# Shaping an antibody interface on a Culex protein

A tyrosine on one strand of the target sits among a proline, a tryptophan, a histidine, an aspartate and a lysine of the starting antibody. It belongs to a putative farnesoic acid O-methyl transferase from Culex, and the sequence here may be one domain of that protein.

Target: MFLRIVLLAVAVGAYPGGYLIDNEFEVTSGCQQLNANIGYNADHPYYGMGQFRNVEIENGTTRMRMGVLGDRNAYIRLAPTSRPYSSTLMHEIVISHTINCETYLQRYVRTAPNSFYSHEWFKKINTMDWMSSYAPLMFTVEITKAGRVTVTRDYHSVPFIDETDSTVSTDYIGFVNWATNERVIFFVDCPLKE

Starting antibody Fv: VH: QVQLVQSGAEVKKPGASVKVSCRASGYDLTGEPLHWVRQAPGQGLEWMGWSHLKDGKTNYTQKFQGRVTLTTDTSINTAYMELSRLRPDDTAVYYCARMSLIPSPDDEEDPWGQGTLVTVSS VL: QSVLTQPPSASGSPGQSVTISCTGTSNDVDRVFGISWYQHHPGKAPKLMIYEAPYRASGVPDRFSGSKSGNTASLTVSGLQAEDEADYYCNSTEKKGRLVFGGGTKLTVL

This is the structural model for those sequences.
């Protein structure tokens, strides 16, 4: 079953030359959109990092700006291959998971779209009310050569995820939601903020 | 349509071994973690461990580490759990279960076997 | 070495509601997707009822509901029926896919 991409909410770009109050769609200017709605255990596509134009790689450090729109349950998977089903160690940034809205980095060995083992997680934080269906949560993921993973909100200097695991891979990235009736809109390949 | 069917009840003497079979239909048993859980009389559920047979990976509690041997017959998609050096306190119903670590709203639940009673008595 | 603590028994009359608690000793117990609840009738396999509160497993009636607050998960059975008399276990996943079961709660329908 193919995921249909719904091109909503970003039909009109910025309004240069007029006096406008900044809105949530302007913060996603220059991003691509992906609608995740096939569920956590579906066979998600994994995108090669090289297909993104705004991802910066400098001295082995990868920087990616992105955003999420939805009530909760956004997952960003980092994998060494595009089909990580051959007992593949991989990582996942978890944003506002379920009723407690927990946010953390995790890792596991994936064997199928719906199966993994050897699960580990890092420090969990509460991000209640951070995600919204009315305004995107924008952030930058930075992954150093040594495997330090930081996730920092736009206009913040202190990351809300800061973990180190030398086994992390930046070769492929996947964008995942929880349930088929709980869509998450991902804004990806966003221009980096200075 | 995913099912796990286990072998019948066994009666063993202390010091012996028991081999409990777990046959899967609807998926490749060796490609996903297979868990073992037991319940002794009057006790709660006790998780023993899991194995990923294809990858040769295991994680069992210290109580069972070194006492459990797993083999397969791939022609009939069946795993065999052998528990050695049986003691009377190993008397229990033994369940095999396929457990994805994460139940999902959109998936059918992972199956459990029906259980196998193993009685260890002199 | 995580522990999930449940009351050993609970009871209620038909039509009433009963809540069963499950308390962890550390946040390591609820690391990925929270607490699950299993119903176990003697002679049958355990059956998954609730996972990742508030989600019900397939075919589970709406009168079963789950919630979580801090280190405590709760299973509520409303509109009690005779068939609900069973043992109930909470379950959580620890690191490396290790499972932890609570001690179980025997639910009696009076």

All structures and binding effects described here are computed, not measured. HC and LC mark the antibody's heavy and light chains, each numbered sequentially from its first residue. Every variant is compared with the working design, the best one up to that point, and leaves it unchanged unless a replacement is carried forward.

## The heavy-chain loops and CDR-L3

The first variant, HC E32I, has weaker predicted binding. Glu32 in CDR-H1 rests against target Ser115, and isoleucine does the same. The contacts do not explain the loss, though a polar side chain may suit this spot better than a branched hydrocarbon.

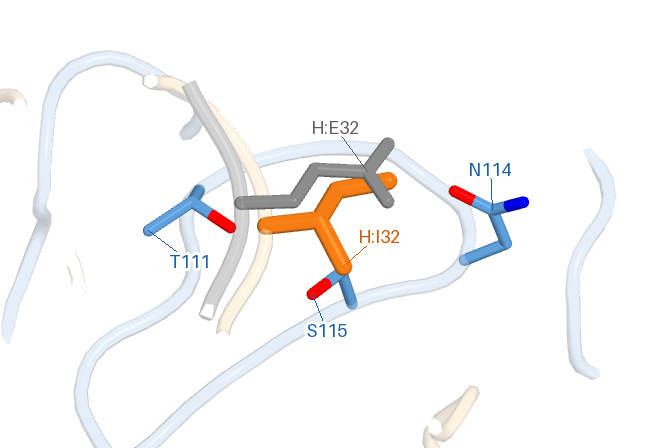
HC E32I near target Thr111, Asn114 and Ser115, with the old side chain in gray, the new one in orange and target residues in blue. Only one of the repeated predictions is pictured each time, with dashes for its possible hydrogen bonds; the description keeps to bonds found in a majority of the models.

LC G97S leaves predicted binding about the same. Gly97 in CDR-L3 only grazes target His119, whereas serine meets target Tyr117 and hydrogen bonds to the backbone of Ser118 and His119. LC Tyr55 gains a bond to target Asn73, while LC Lys96 loses contact with target Glu120. New hydrogen bonds need not pay off, since polar groups must give up water to form them.

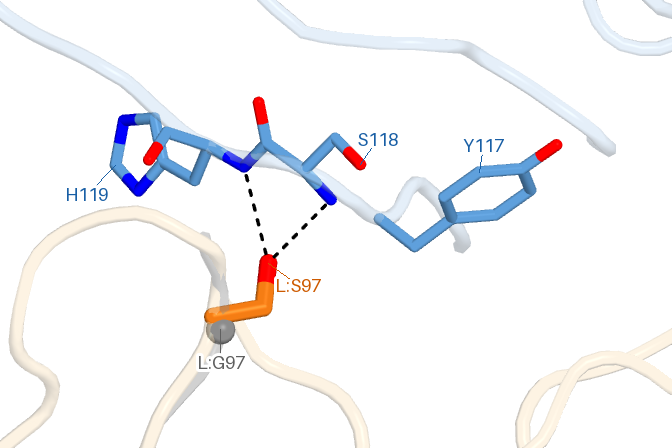
LC G97S beside target Tyr117, Ser118 and His119.

With HC D107G, there is no appreciable predicted change. Asp107 in CDR-H3 lies against target Asn41 and hydrogen bonds to it, but glycine hardly reaches it. Other heavy-chain contacts shift: some packing is lost, while HC Ser100 and Ile102 form backbone bonds with target Phe116 and Asn114, respectively, which may compensate.

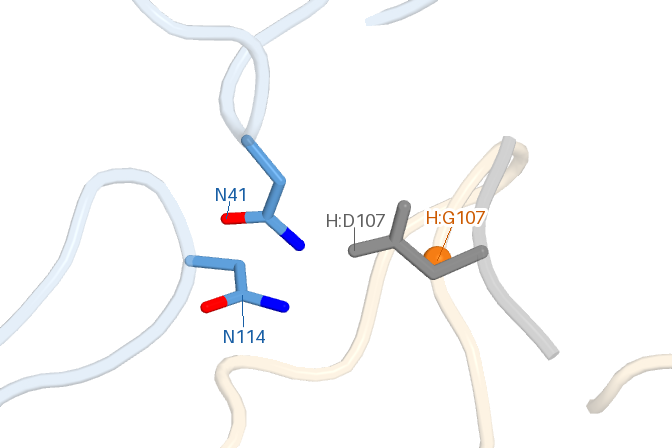
HC D107G with target Asn41 and Asn114.

HC D107Y is also predicted to be about neutral. Tyrosine makes no lasting contact with the target, and HC Ser104 takes over the hydrogen bond to target Asn41. Since both a tiny and a bulky residue are tolerated, the aspartate appears dispensable.

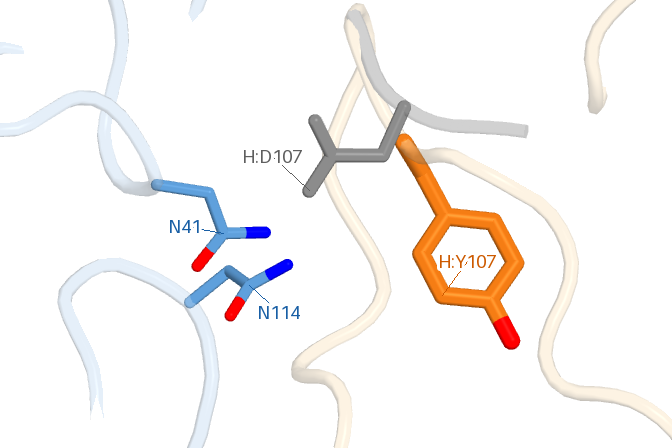
HC D107Y with target Asn41 and Asn114.

HC D55N is predicted to impair binding. Asp55 in CDR-H2 hydrogen bonds to target Ser87 and Tyr117, and asparagine keeps only the bond to Tyr117. The side chains are similar in shape, so the loss suggests that a charged carboxylate is a better partner than an amide for these hydroxyl-bearing residues.

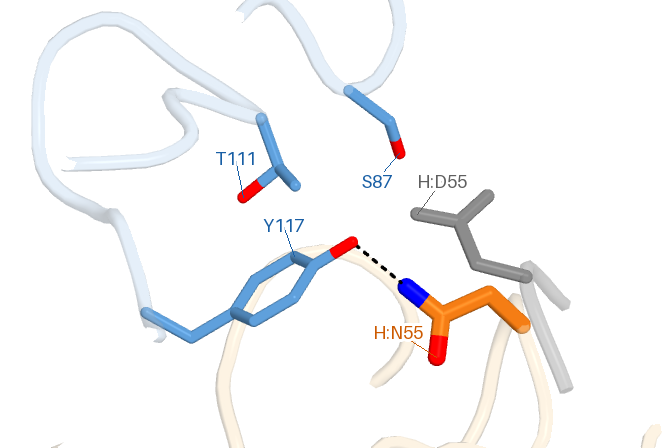
HC D55N among target Ser87, Thr111 and Tyr117.

For HC D55G, predicted binding is much weaker. Glycine bonds to neither target Ser87 nor Tyr117, and HC Pro33 also loses its contact with that tyrosine. New contacts from HC Lys54 to target Thr111 do not make up the difference. The progression from aspartate to asparagine to glycine fits the idea that the hydrogen bonds at this position matter.

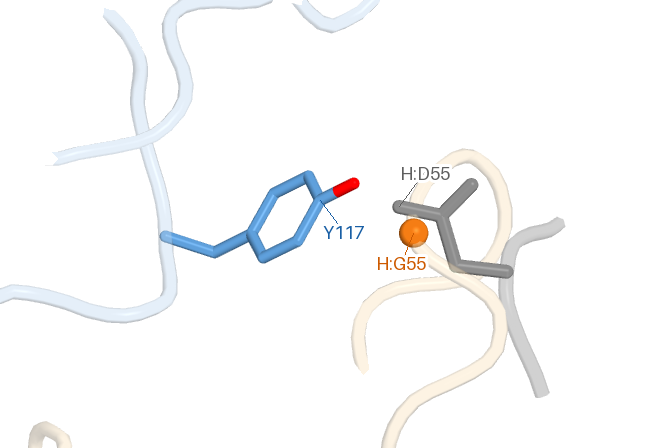
HC D55G near target Tyr117, with the old binder laid onto the new pose.

## The light chain facing target His119 and Trp121

LC F33H gives a predicted gain. Phe33 in CDR-L1 has no stable contact with the target, but histidine settles against target His119 and Trp121 and hydrogen bonds to Lys124. Meanwhile, LC Arg31 loses contact with Trp121. Histidine offers a flat ring with polar nitrogens, which plausibly suits a patch that mixes aromatic and charged groups. The replacement is carried forward into the working design.

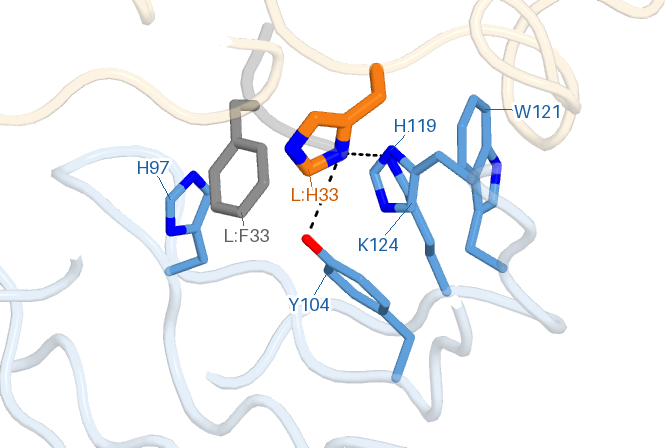
LC F33H with target His97, Tyr104, His119, Trp121 and Lys124, the old binder laid onto the new pose.

With LC T93E, predicted binding is much stronger. Thr93 in CDR-L3 only brushes target Trp121, while the longer glutamate lies against both Trp121 and His119 and hydrogen bonds to the histidine. Reach probably matters, as the methylene groups can contact the rings while the carboxylate finds a polar partner. The working design now carries LC F33H+T93E.

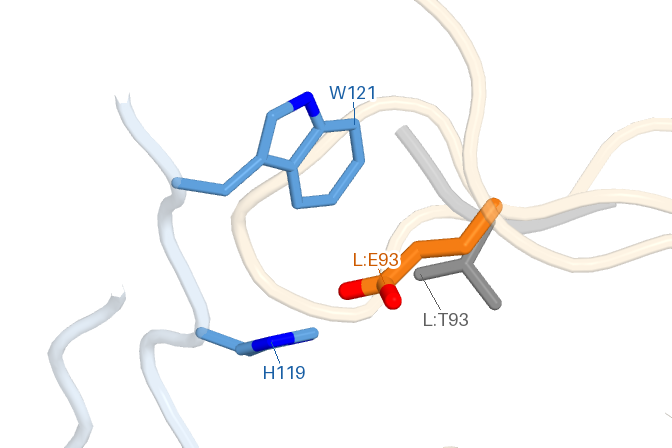
LC T93E beside target His119 and Trp121.

## Around target Tyr117, Ile99 and Lys124

HC H52L brings a predicted loss. His52 in CDR-H2 contacts target Thr111 and Tyr117, and leucine retains only Tyr117. Neighboring HC Asp55 also stops packing against that tyrosine. A flat, polar ring seems to fit between these target residues better than a branched aliphatic group.

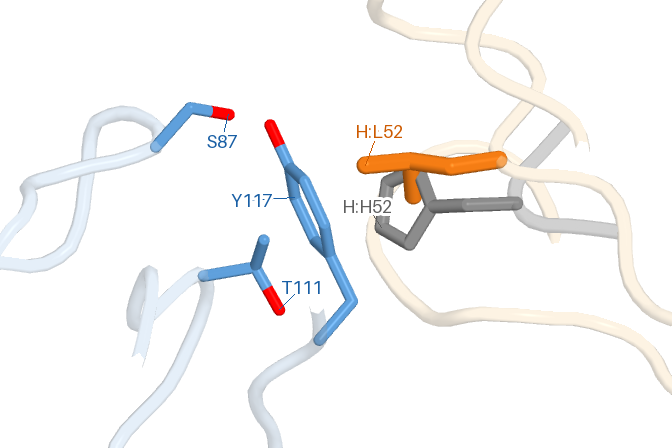
HC H52L near target Ser87, Thr111 and Tyr117.

Predicted binding is weaker with LC G97E. Unlike glycine, glutamate presses against target Tyr117 and Ser118 and bonds to the backbone of Ser118 and His119. However, HC Leu101 loses contact with target His119, and HC Gly31 loses its backbone bond to target Thr111. Serine made similar bonds without a penalty in the starting design, so the larger, charged side chain may be disturbing the surrounding fit.

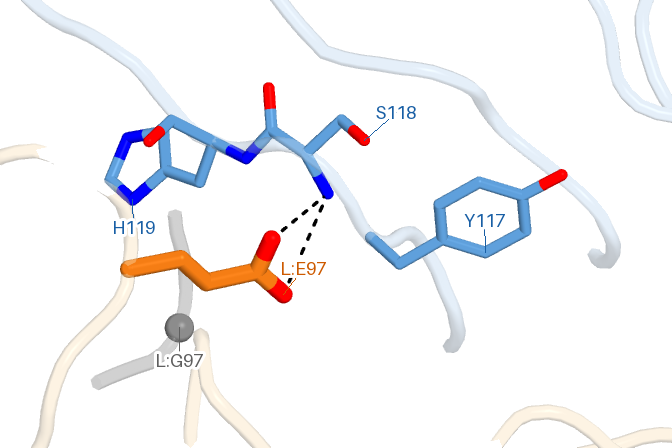
LC G97E beside target Tyr117, Ser118 and His119.

LC P54A makes little difference to predicted binding. Pro54 in CDR-L2 sits against target Ile99, and alanine preserves that contact. A small nonpolar group appears sufficient here, with no evident need for proline's rigidity.

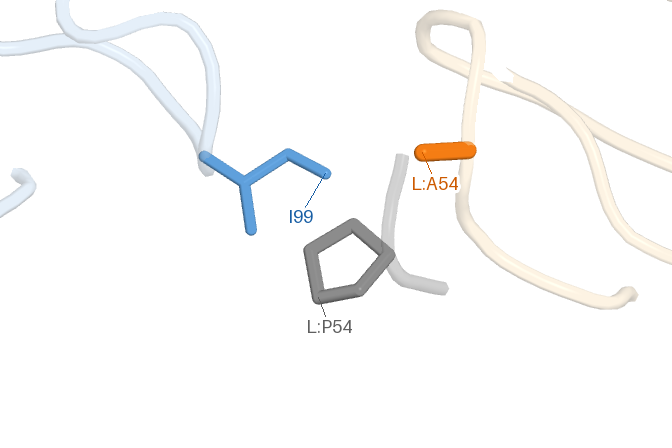
LC P54A next to target Ile99.

For LC D30G, predicted binding is essentially unchanged. Asp30 in CDR-L1 contacts target Lys123 and bonds to the backbone of Lys124, while its own backbone bonds to target Trp121. Glycine keeps only a glancing contact with Trp121, and LC Val32 loses its backbone bond to Lys124. The contacts do not explain this tolerance, although water may readily replace such polar interactions.

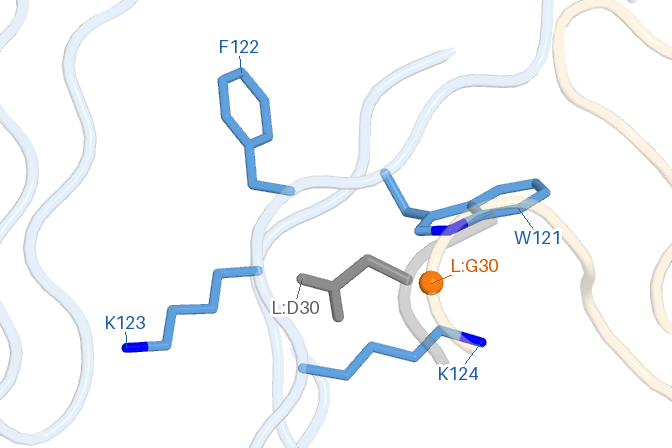
LC D30G along target Trp121, Phe122, Lys123 and Lys124.

## The target's Tyr117 to Glu120 stretch and Trp178

LC G97K produces a large predicted loss. The variant cannot be placed on the target with confidence, so its contacts cannot be interpreted. Because glutamate is also unfavorable where glycine skims target His119, side-chain length is a likelier problem than the sign of the charge.

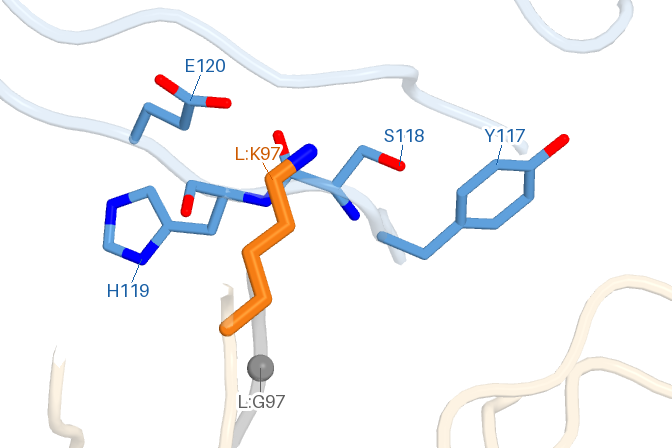
LC G97K near target Tyr117, Ser118, His119 and Glu120, with the variant laid onto the earlier design's pose.

LC Y55D is predicted to impair binding severely. Tyr55 in CDR-L2 lies against target Trp178, which the short aspartate scarcely reaches. Losing the broad aromatic contact is the likely cause, and a negative charge near target Glu182 may add to the cost.

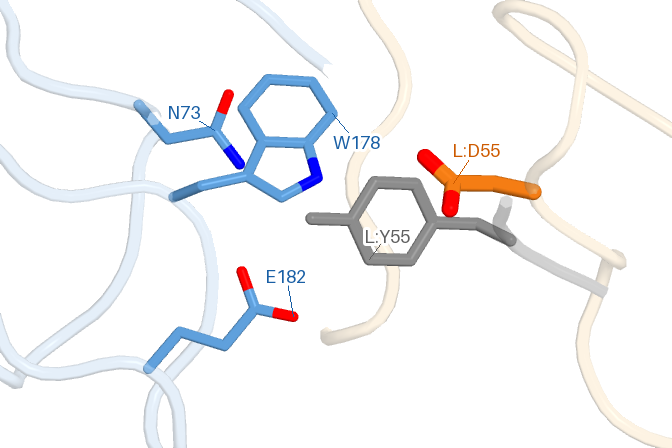
LC Y55D with target Asn73, Trp178 and Glu182.

With HC H52G, predicted binding is far weaker. Glycine holds neither of the histidine's partners, target Thr111 and Tyr117. As with leucine, the light chain also loses contacts with target His97 and Lys124. The greater loss with glycine suggests that filling this space matters, and that leucine does only part of the job.

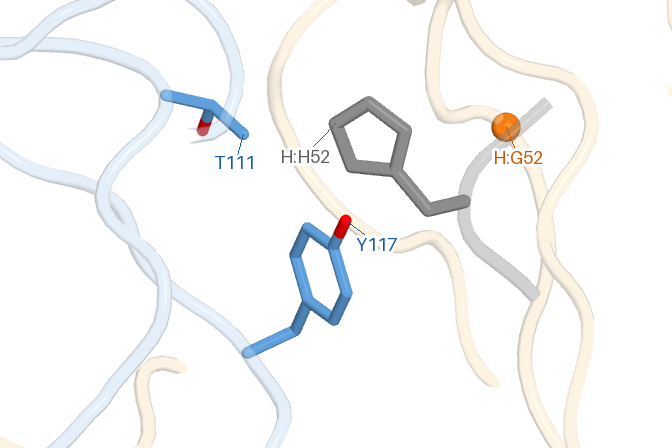
HC H52G near target Thr111 and Tyr117.

The predicted loss from LC G97P is large. Proline only skims target Ser118 and His119, and neighboring LC Lys96 loses its backbone bond with His119. Contacts between HC Leu101 and target His119, and between LC Lys68 and target Glu102, also disappear. Proline's ring probably distorts the loop, consistent with a position that needs a small, accommodating residue.

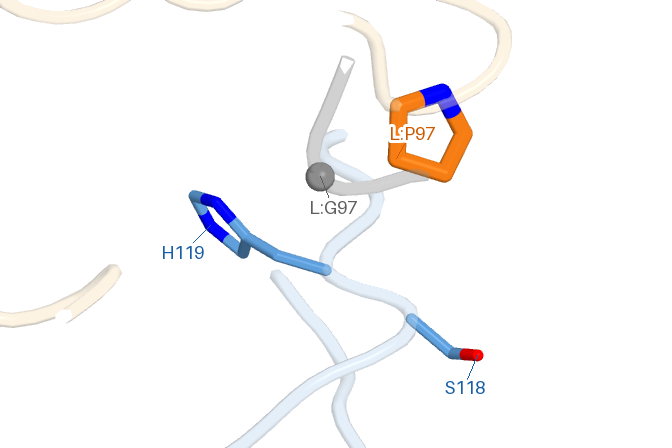
LC G97P beside target Ser118 and His119, with the old binder laid onto the new pose.

## The whole interface

The best design overall is LC F33H+T93E, with the heavy chain unchanged. Its predicted binding is much stronger than that of the starting antibody, and its interface is modelled with confidence.

Final design: VH: QVQLVQSGAEVKKPGASVKVSCRASGYDLTGEPLHWVRQAPGQGLEWMGWSHLKDGKTNYTQKFQGRVTLTTDTSINTAYMELSRLRPDDTAVYYCARMSLIPSPDDEEDPWGQGTLVTVSS VL: QSVLTQPPSASGSPGQSVTISCTGTSNDVDRVHGISWYQHHPGKAPKLMIYEAPYRASGVPDRFSGSKSGNTASLTVSGLQAEDEADYYCNSEEKKGRLVFGGGTKLTVL

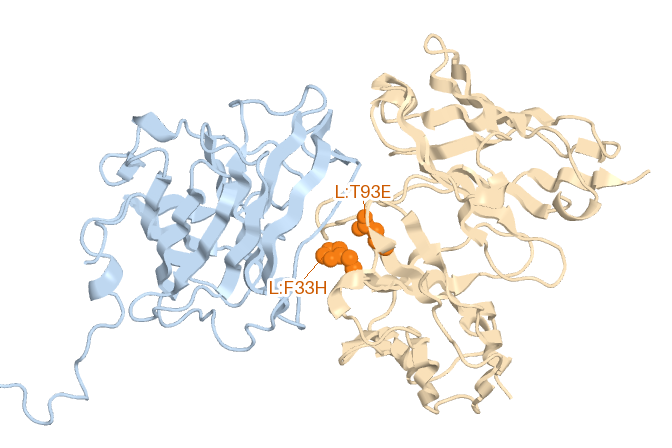
The final complex, with the target in pale blue, the binder in pale orange and the side chains of LC F33H+T93E as orange spheres.

The predictions favor a binder that engages three aromatic patches on the target. At Tyr117, they favor a histidine ring at HC position 52 that also reaches target Thr111, and a carboxylate at HC position 55 that also bonds to target Ser87. At His119 and Trp121, they favor side chains that combine packing with hydrogen bonding: histidine at LC position 33 and glutamate at LC position 93. At Trp178, they favor the aromatic LC Tyr55 over a short acid. HC Ile102 and Pro105 also meet that tryptophan, but their importance is untested.

HC position 107 and LC positions 30 and 54 tolerate the replacements tried. The predictions argue against isoleucine at HC position 32, against removing the side chains of HC His52 or Asp55, and against long side chains or proline at LC position 97, where glycine or, at least in the starting design, serine fits.